# Fitting a minibinder to a Leptospira glyoxalase-like protein

The target is a glyoxalase-like domain protein from Leptospira.

Target sequence: MMNTTKNMDLVLPQFFSVNLDGGENTAVSLRFYQSFLGGTVLKESFGHSELKLESGECLVFSKMTEHCPVRPGTITLSCDTSIRQHPEFLSLKLVQSVPEKTYSLYEDPWGNWVWIYFLDSKNSAKRSG

Starting binder sequence: MEEEIKELIELVDEFMKASEEEKAKLEMKIIRIAYEKYQNTEDEKFQAVLRFLAWAVRGNKKMSKEELAKEVEKIIDSF

The two are predicted to dock like this:
């Protein structure tokens, strides 16, 4: 069997990471998201930090500069309603709610948008049991 | 609640006017206080106000005392 993409010039890009606005000290935004999402710190510095999530994706936190511009990003999380008690949830400003409040949009301190889909914690407990 | 919010707005205003060295100390203080109050209330609007104030401090948002108070009133009135 011959695969034309194997023999052709076209090579598809590989997903590597998503960049977020990390603010002035990206170590701070890195630690915020590590606390919230878990994962392994790949790099930590003032201007560039990297977090590898348990699922394998990488989040990159960048300081916006004139020669290396970055803009705020948007991410979507799905989590248990108990996340509202997490210390870092304190710093998420509510931007808007959807009716029934099953999911909401927040803004983190650095201007990134975070959609959160709240899971029913009652069903979560039954599922583990 | 109203007096606790006034107190926090004063602290956040002090943060906004502070030198960079003093900002770090005030941030730690404000976030600790805000988190303690957040854990000890189930009032959704007080929680939203605390999140806004923590957001403003951690993000080093340039806001006057009047802008802070106005946004807080807007949050409270939305409930």

The site centres on the target's largely helical stretch from Arg84 to Lys93, with Lys101 and the segment from Tyr106 to Trp110 alongside. The 79-residue minibinder faces it with its second and third helices and the loop that follows.

Nothing here is measured in a lab: every structure and outcome is a computed prediction. Each candidate makes one or more substitutions in the incumbent, the best design so far, and is compared with it.

## Helix 3 and its neighbours

Q: Would R51F make a stronger or a weaker binder?

A: Much weaker, the prediction suggests. Binder Arg51 lies against target Phe89, Leu90 and Leu92 and hydrogen bonds to the Leu92 backbone. With phenylalanine, the binder cannot be placed reliably. The ring offers hydrophobic surface but no hydrogen bond donor, which may be what this spot needs.

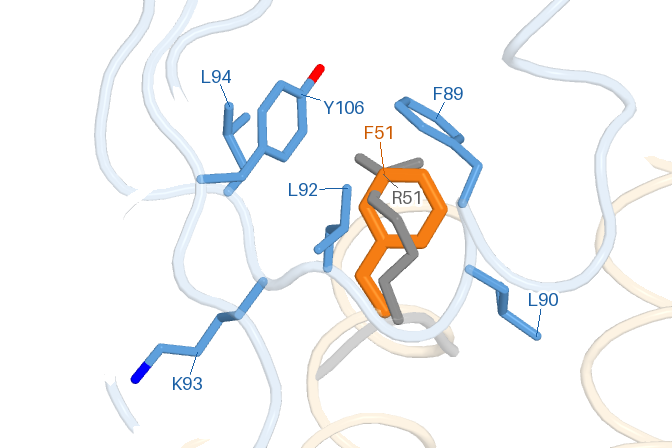
R51F near target Phe89, Leu90 and Leu92, with the old side chain gray, the new one orange and target residues blue. Here and below, any dashes link polar atoms that lie close in one sampled model; the discussion ignores those that don't recur across predictions.

Q: Will the target be bound less tightly after G59F?

A: Yes, far less tightly, as modelled. Binder Gly59 only grazes target Pro109, and the variant has no dependable binding arrangement. A large ring probably lacks room where glycine lets the helix pass close.

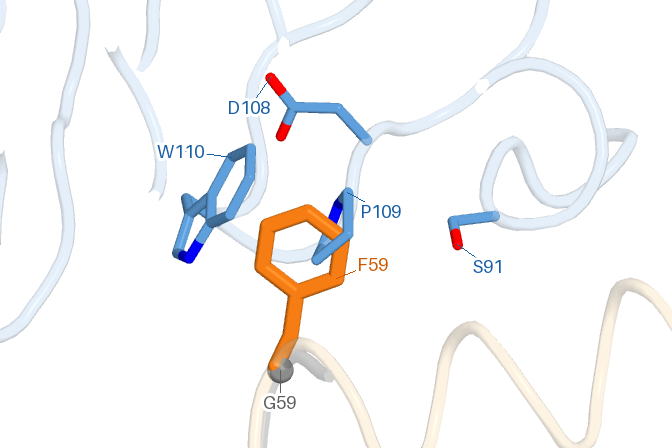
G59F laid onto the incumbent's pose, near target Asp108, Pro109 and Trp110.

Q: Does R58M favour or disfavour binding?

A: It strongly disfavours predicted binding. Binder Arg58 forms a salt bridge with target Glu88, hydrogen bonds to target Ser91 and rests on target Phe32 and Pro109. Methionine leaves the complex uncertain, perhaps because a long, flexible chain suits this position only with a polar tip to anchor it.

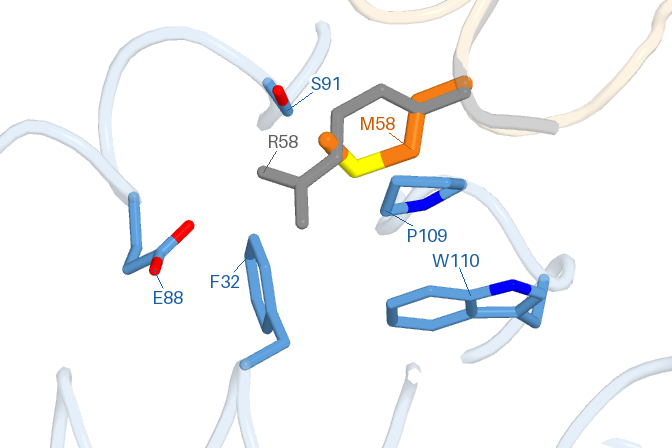
R58M near target Phe32, Glu88, Ser91 and Pro109.

Q: Would E44D strengthen or weaken binding?

A: Neither; it is predicted to be about equivalent, so the incumbent stays. Binder Glu44 forms a salt bridge with target Lys101, while the shorter aspartate makes no lasting contact. That charge pair apparently contributes little.

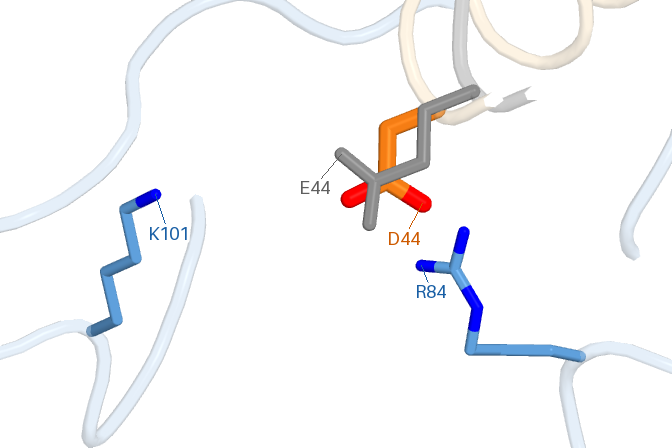
E44D near target Arg84 and Lys101.

Q: Will Y38W/R51Y/F52Y loosen the binder's hold?

A: Yes, greatly, in the prediction. In the incumbent, Tyr38 and Arg51 hydrogen bond to the backbones of target Arg84 and Leu92, respectively, and Phe52 brushes target Lys93. The variant finds no convincing fit. An aromatic ring at position 51 is a suspect, given R51F, but the three effects cannot be separated.

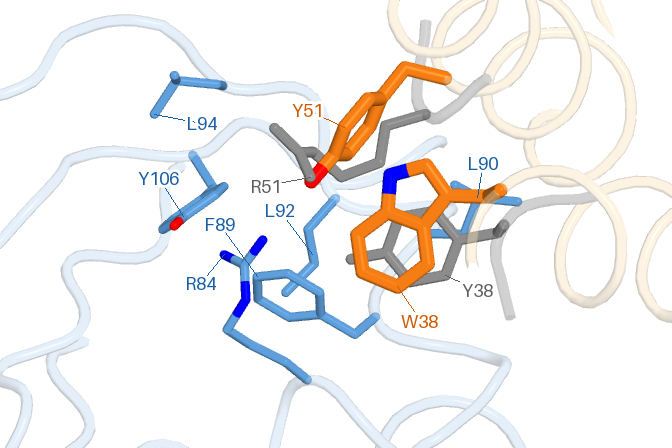
R51Y and Y38W near target Arg84, Phe89, Leu90 and Leu92.

Q: Does R58H help or hinder binding?

A: It is predicted to hinder it badly, and the binder's placement becomes unreliable. Histidine is shorter than arginine and mostly neutral, so it plausibly gives up the links to target Glu88 and Ser91 while putting an awkward ring beside target Pro109.

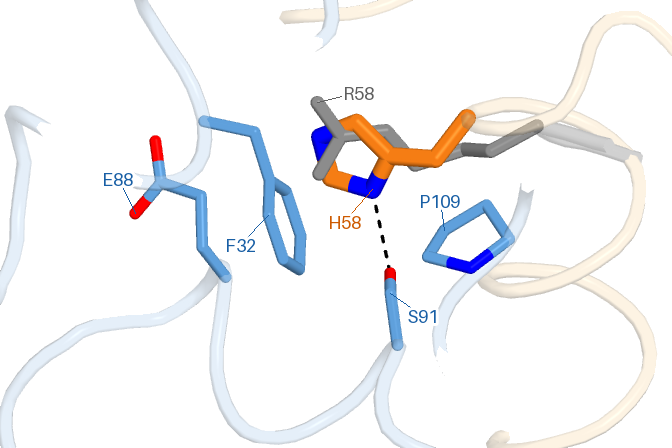
R58H near target Phe32, Glu88, Ser91 and Pro109.

## The helices around target Leu90

Q: Would the Y38A variant bind more strongly or more weakly?

A: More strongly, by prediction, and it becomes the incumbent. Binder Tyr38, on helix 2, hydrogen bonds to the backbone of target Arg84 and leans on target Leu90, which alanine scarcely reaches. Binder Tyr35 also loses its contact with that leucine.

In exchange, binder Arg51 gains a hydrogen bond to the backbone of target Phe89 and contact with target Tyr106, while binder Arg58 settles against target Ser91. Removing bulk from helix 2 may let helix 3 sit better.

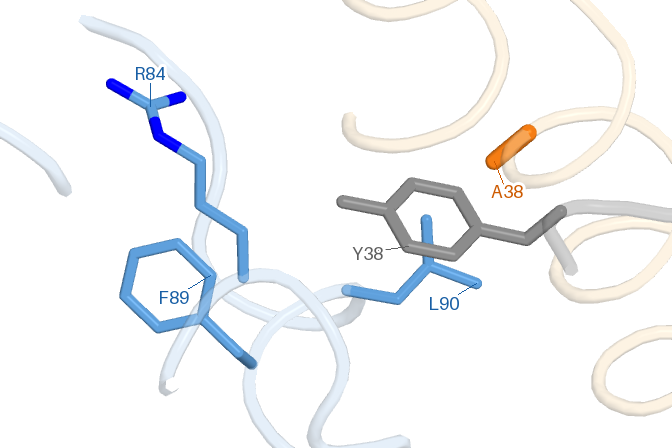
Y38A near target Arg84, Phe89 and Leu90.

Q: Will the target be held less tightly after A54F/W55E/G59I?

A: Yes, the computed binding is far weaker, with no trustworthy pose. Binder Ala54 sits against target Leu90, and Gly59 skims target Pro109. Binder Trp55 spreads over target Lys93, Glu107 and Asp108, hydrogen bonding to the last one's backbone. Crowding at the small positions could be responsible, as could replacing the indole with a negative charge beside acidic residues.

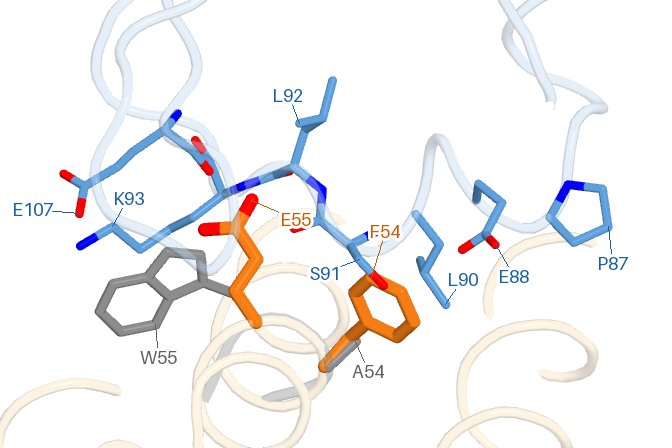
W55E and A54F laid onto the incumbent's pose, near target Leu90, Lys93 and Glu107.

Q: Is Y35E/E44H/R58K favourable or unfavourable for binding?

A: Very unfavourable, as modelled, and no clear complex emerges. Binder Tyr35 normally hydrogen bonds to the backbone of target Gln85 and touches target Pro87, while Glu44 has no stable contact in this incumbent. Glutamate lacks tyrosine's ring, and lysine may not reproduce Arg58's links to target Glu88 and Ser91, but no single substitution can be blamed.

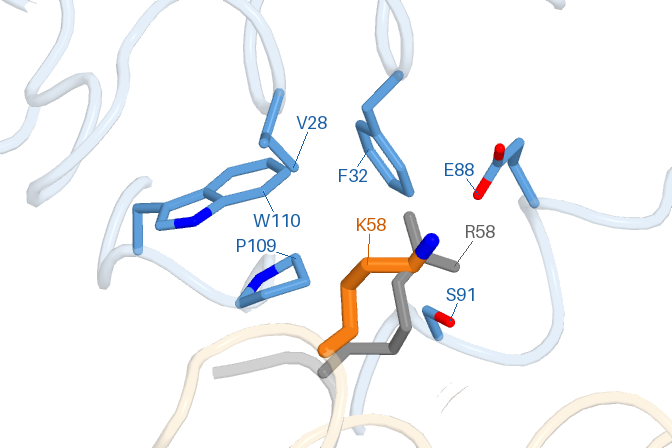
R58K near target Glu88, Ser91 and Pro109.

## Beside target Pro109 and Lys93

Q: Would K61A give a stronger or a weaker binder?

A: Weaker, according to the prediction. Binder Lys61 reaches from its loop to hydrogen bond with the backbone of target Pro109. Alanine makes no persistent contact, and new packing between binder Trp55 and that proline apparently fails to compensate.

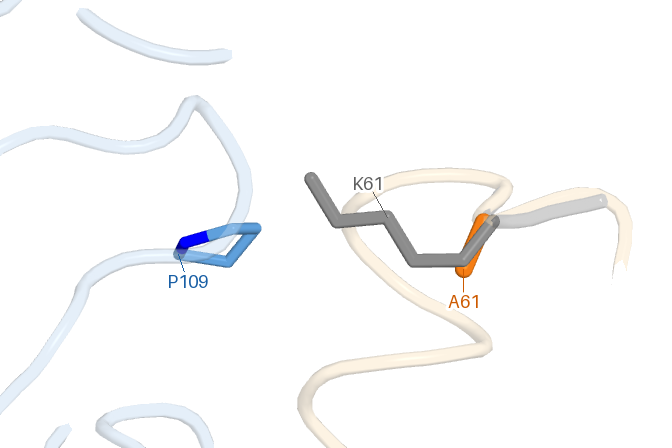
K61A beside target Pro109.

Q: Will binding be looser after F52I?

A: Yes, it is predicted to be much looser. Binder Phe52 rests on target Lys93 in the incumbent, and so does isoleucine. The variant even adds a salt bridge from binder Glu71 to that lysine, and contact between binder Arg51 and target Leu92. The contacts do not explain this loss.

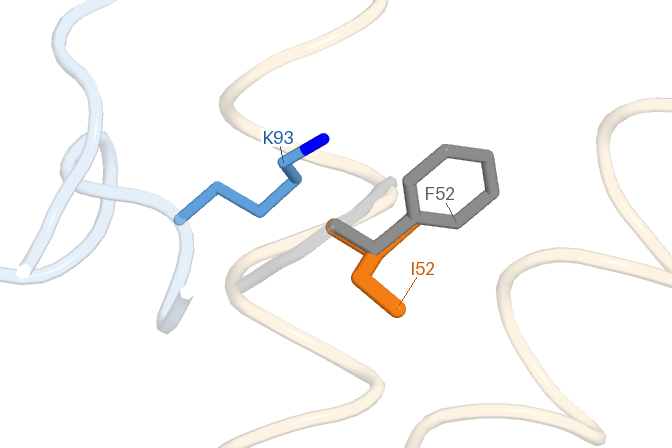
F52I beside target Lys93.

Q: Does K61T favour or disfavour binding?

A: It disfavours modelled binding. Like alanine, threonine loses the hydrogen bond to the backbone of target Pro109. Together, these candidates suggest that a short polar group cannot replace lysine's reach or charge.

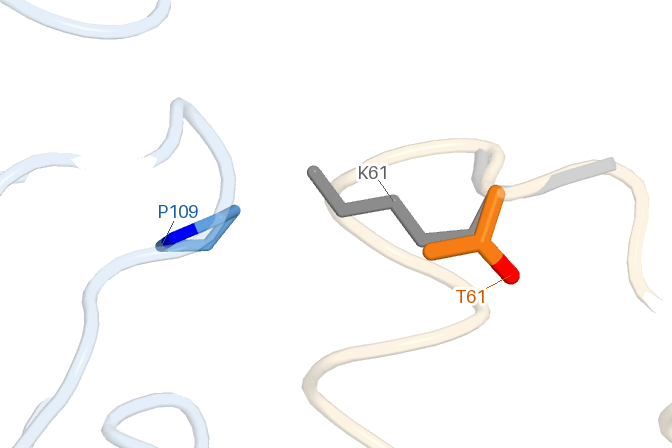
K61T beside target Pro109.

## Across the two-helix face

Q: Would Y35L/W55K/R58Y strengthen or weaken binding?

A: It weakens predicted binding sharply, leaving the pose unresolved. Binder Tyr35, Trp55 and Arg58 hydrogen bond to target Gln85, Asp108 and Ser91, respectively, and each also supplies packing. Changing them together probably disturbs much of the interface, though their individual shares are unknown.

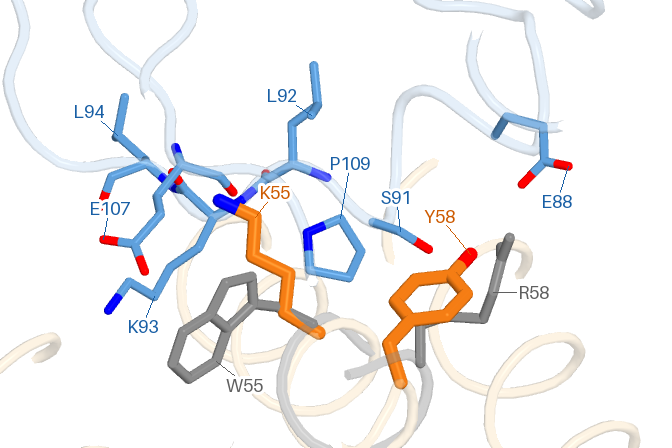
R58Y and W55K laid onto the incumbent's pose, near target Glu88, Ser91, Lys93 and Glu107.

Q: Will the target be bound less tightly after R51Q?

A: No, more tightly, in the prediction, and R51Q joins Y38A in the incumbent. Glutamine keeps arginine's hydrogen bonds to the backbones of target Phe89 and Leu92 and its contact with target Leu90, but sheds the packing against target Phe89 and Tyr106. Binder Ala34 now meets target Leu90 too. A compact amide, able to donate and accept hydrogen bonds, seems well suited to this exposed backbone.

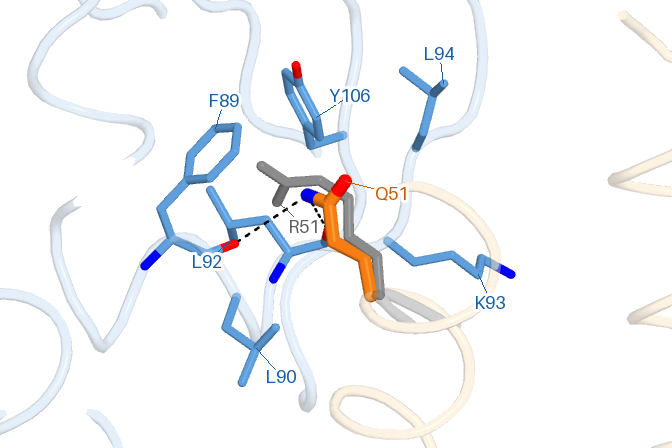
R51Q near target Phe89, Leu90, Leu92 and Tyr106.

Q: Does E3K/A24P/R58V help or hinder binding?

A: It helps computed binding, and all three substitutions are carried forward. Binder positions 3 and 24 have no sustained target contact before or after. Val58 keeps the packing against target Ser91 and Pro109, but loses the contact with target Phe32 and the polar links to target Glu88 and Ser91. Binder Tyr35 gains packing against target Gln85, while Ala34 eases away from target Leu90.

The Arg58 salt bridge is therefore dispensable in this setting. Compact valine may fit where methionine and histidine do not, although the gain cannot be assigned to it alone.

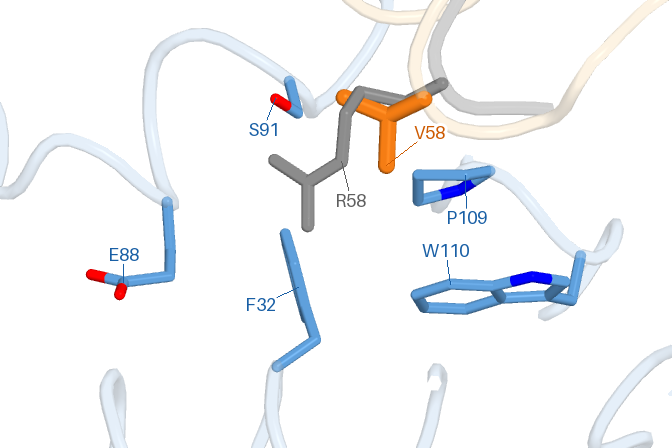
R58V near target Glu88, Ser91 and Pro109.

Q: Would A34I make a stronger or a weaker binder?

A: Weaker, the prediction indicates, so the incumbent stays. Binder Ala34 hardly meets target Leu90, whereas isoleucine presses against it. That added contact does not explain the decline, though extra bulk on helix 2 might shift how the binder sits.

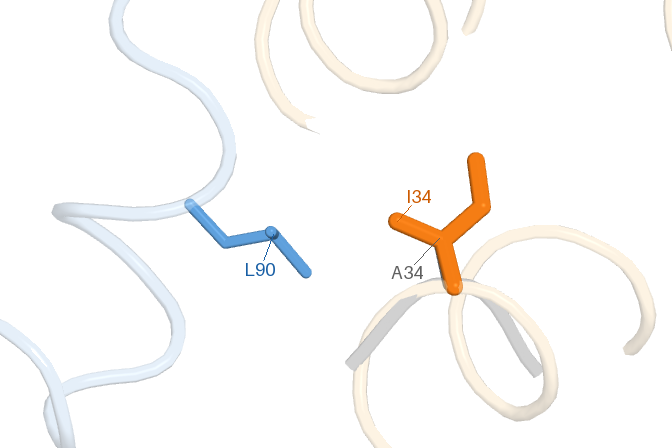
A34I beside target Leu90.

## The whole interface

The best design carries E3K/A24P/Y38A/R51Q/R58V. It is predicted to bind far better than the start, with a confidently modelled interface.

Final binder sequence: MEKEIKELIELVDEFMKASEEEKPKLEMKIIRIAYEKAQNTEDEKFQAVLQFLAWAVVGNKKMSKEELAKEVEKIIDSF

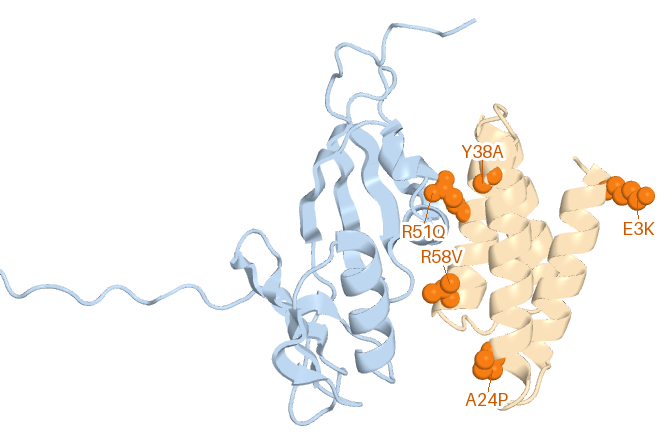
The final complex, with the target pale blue, the binder pale orange and side chains that differ from the start as orange spheres.

The predictions favour a binder that hydrogen bonds to the target's backbone. Glutamine at position 51 serves target Phe89 and Leu92, and a long lysine at 61 reaches target Pro109. Binder Tyr35, Gln39 and Trp55 likewise engage target Gln85, Arg84 and Asp108, though none is tested alone.

For packing, they favour keeping Phe52 against target Lys93 and small alanines at 34 and 38 near target Leu90. They accept valine at 58 against target Ser91 and Pro109, and the best design keeps Ala54 and Gly59 small. The salt bridges from positions 44 and 58 appear optional.

They argue against aromatic rings at binder position 51, methionine or histidine at 58, isoleucine at 52, short side chains at 61, and added bulk at 34 or 59.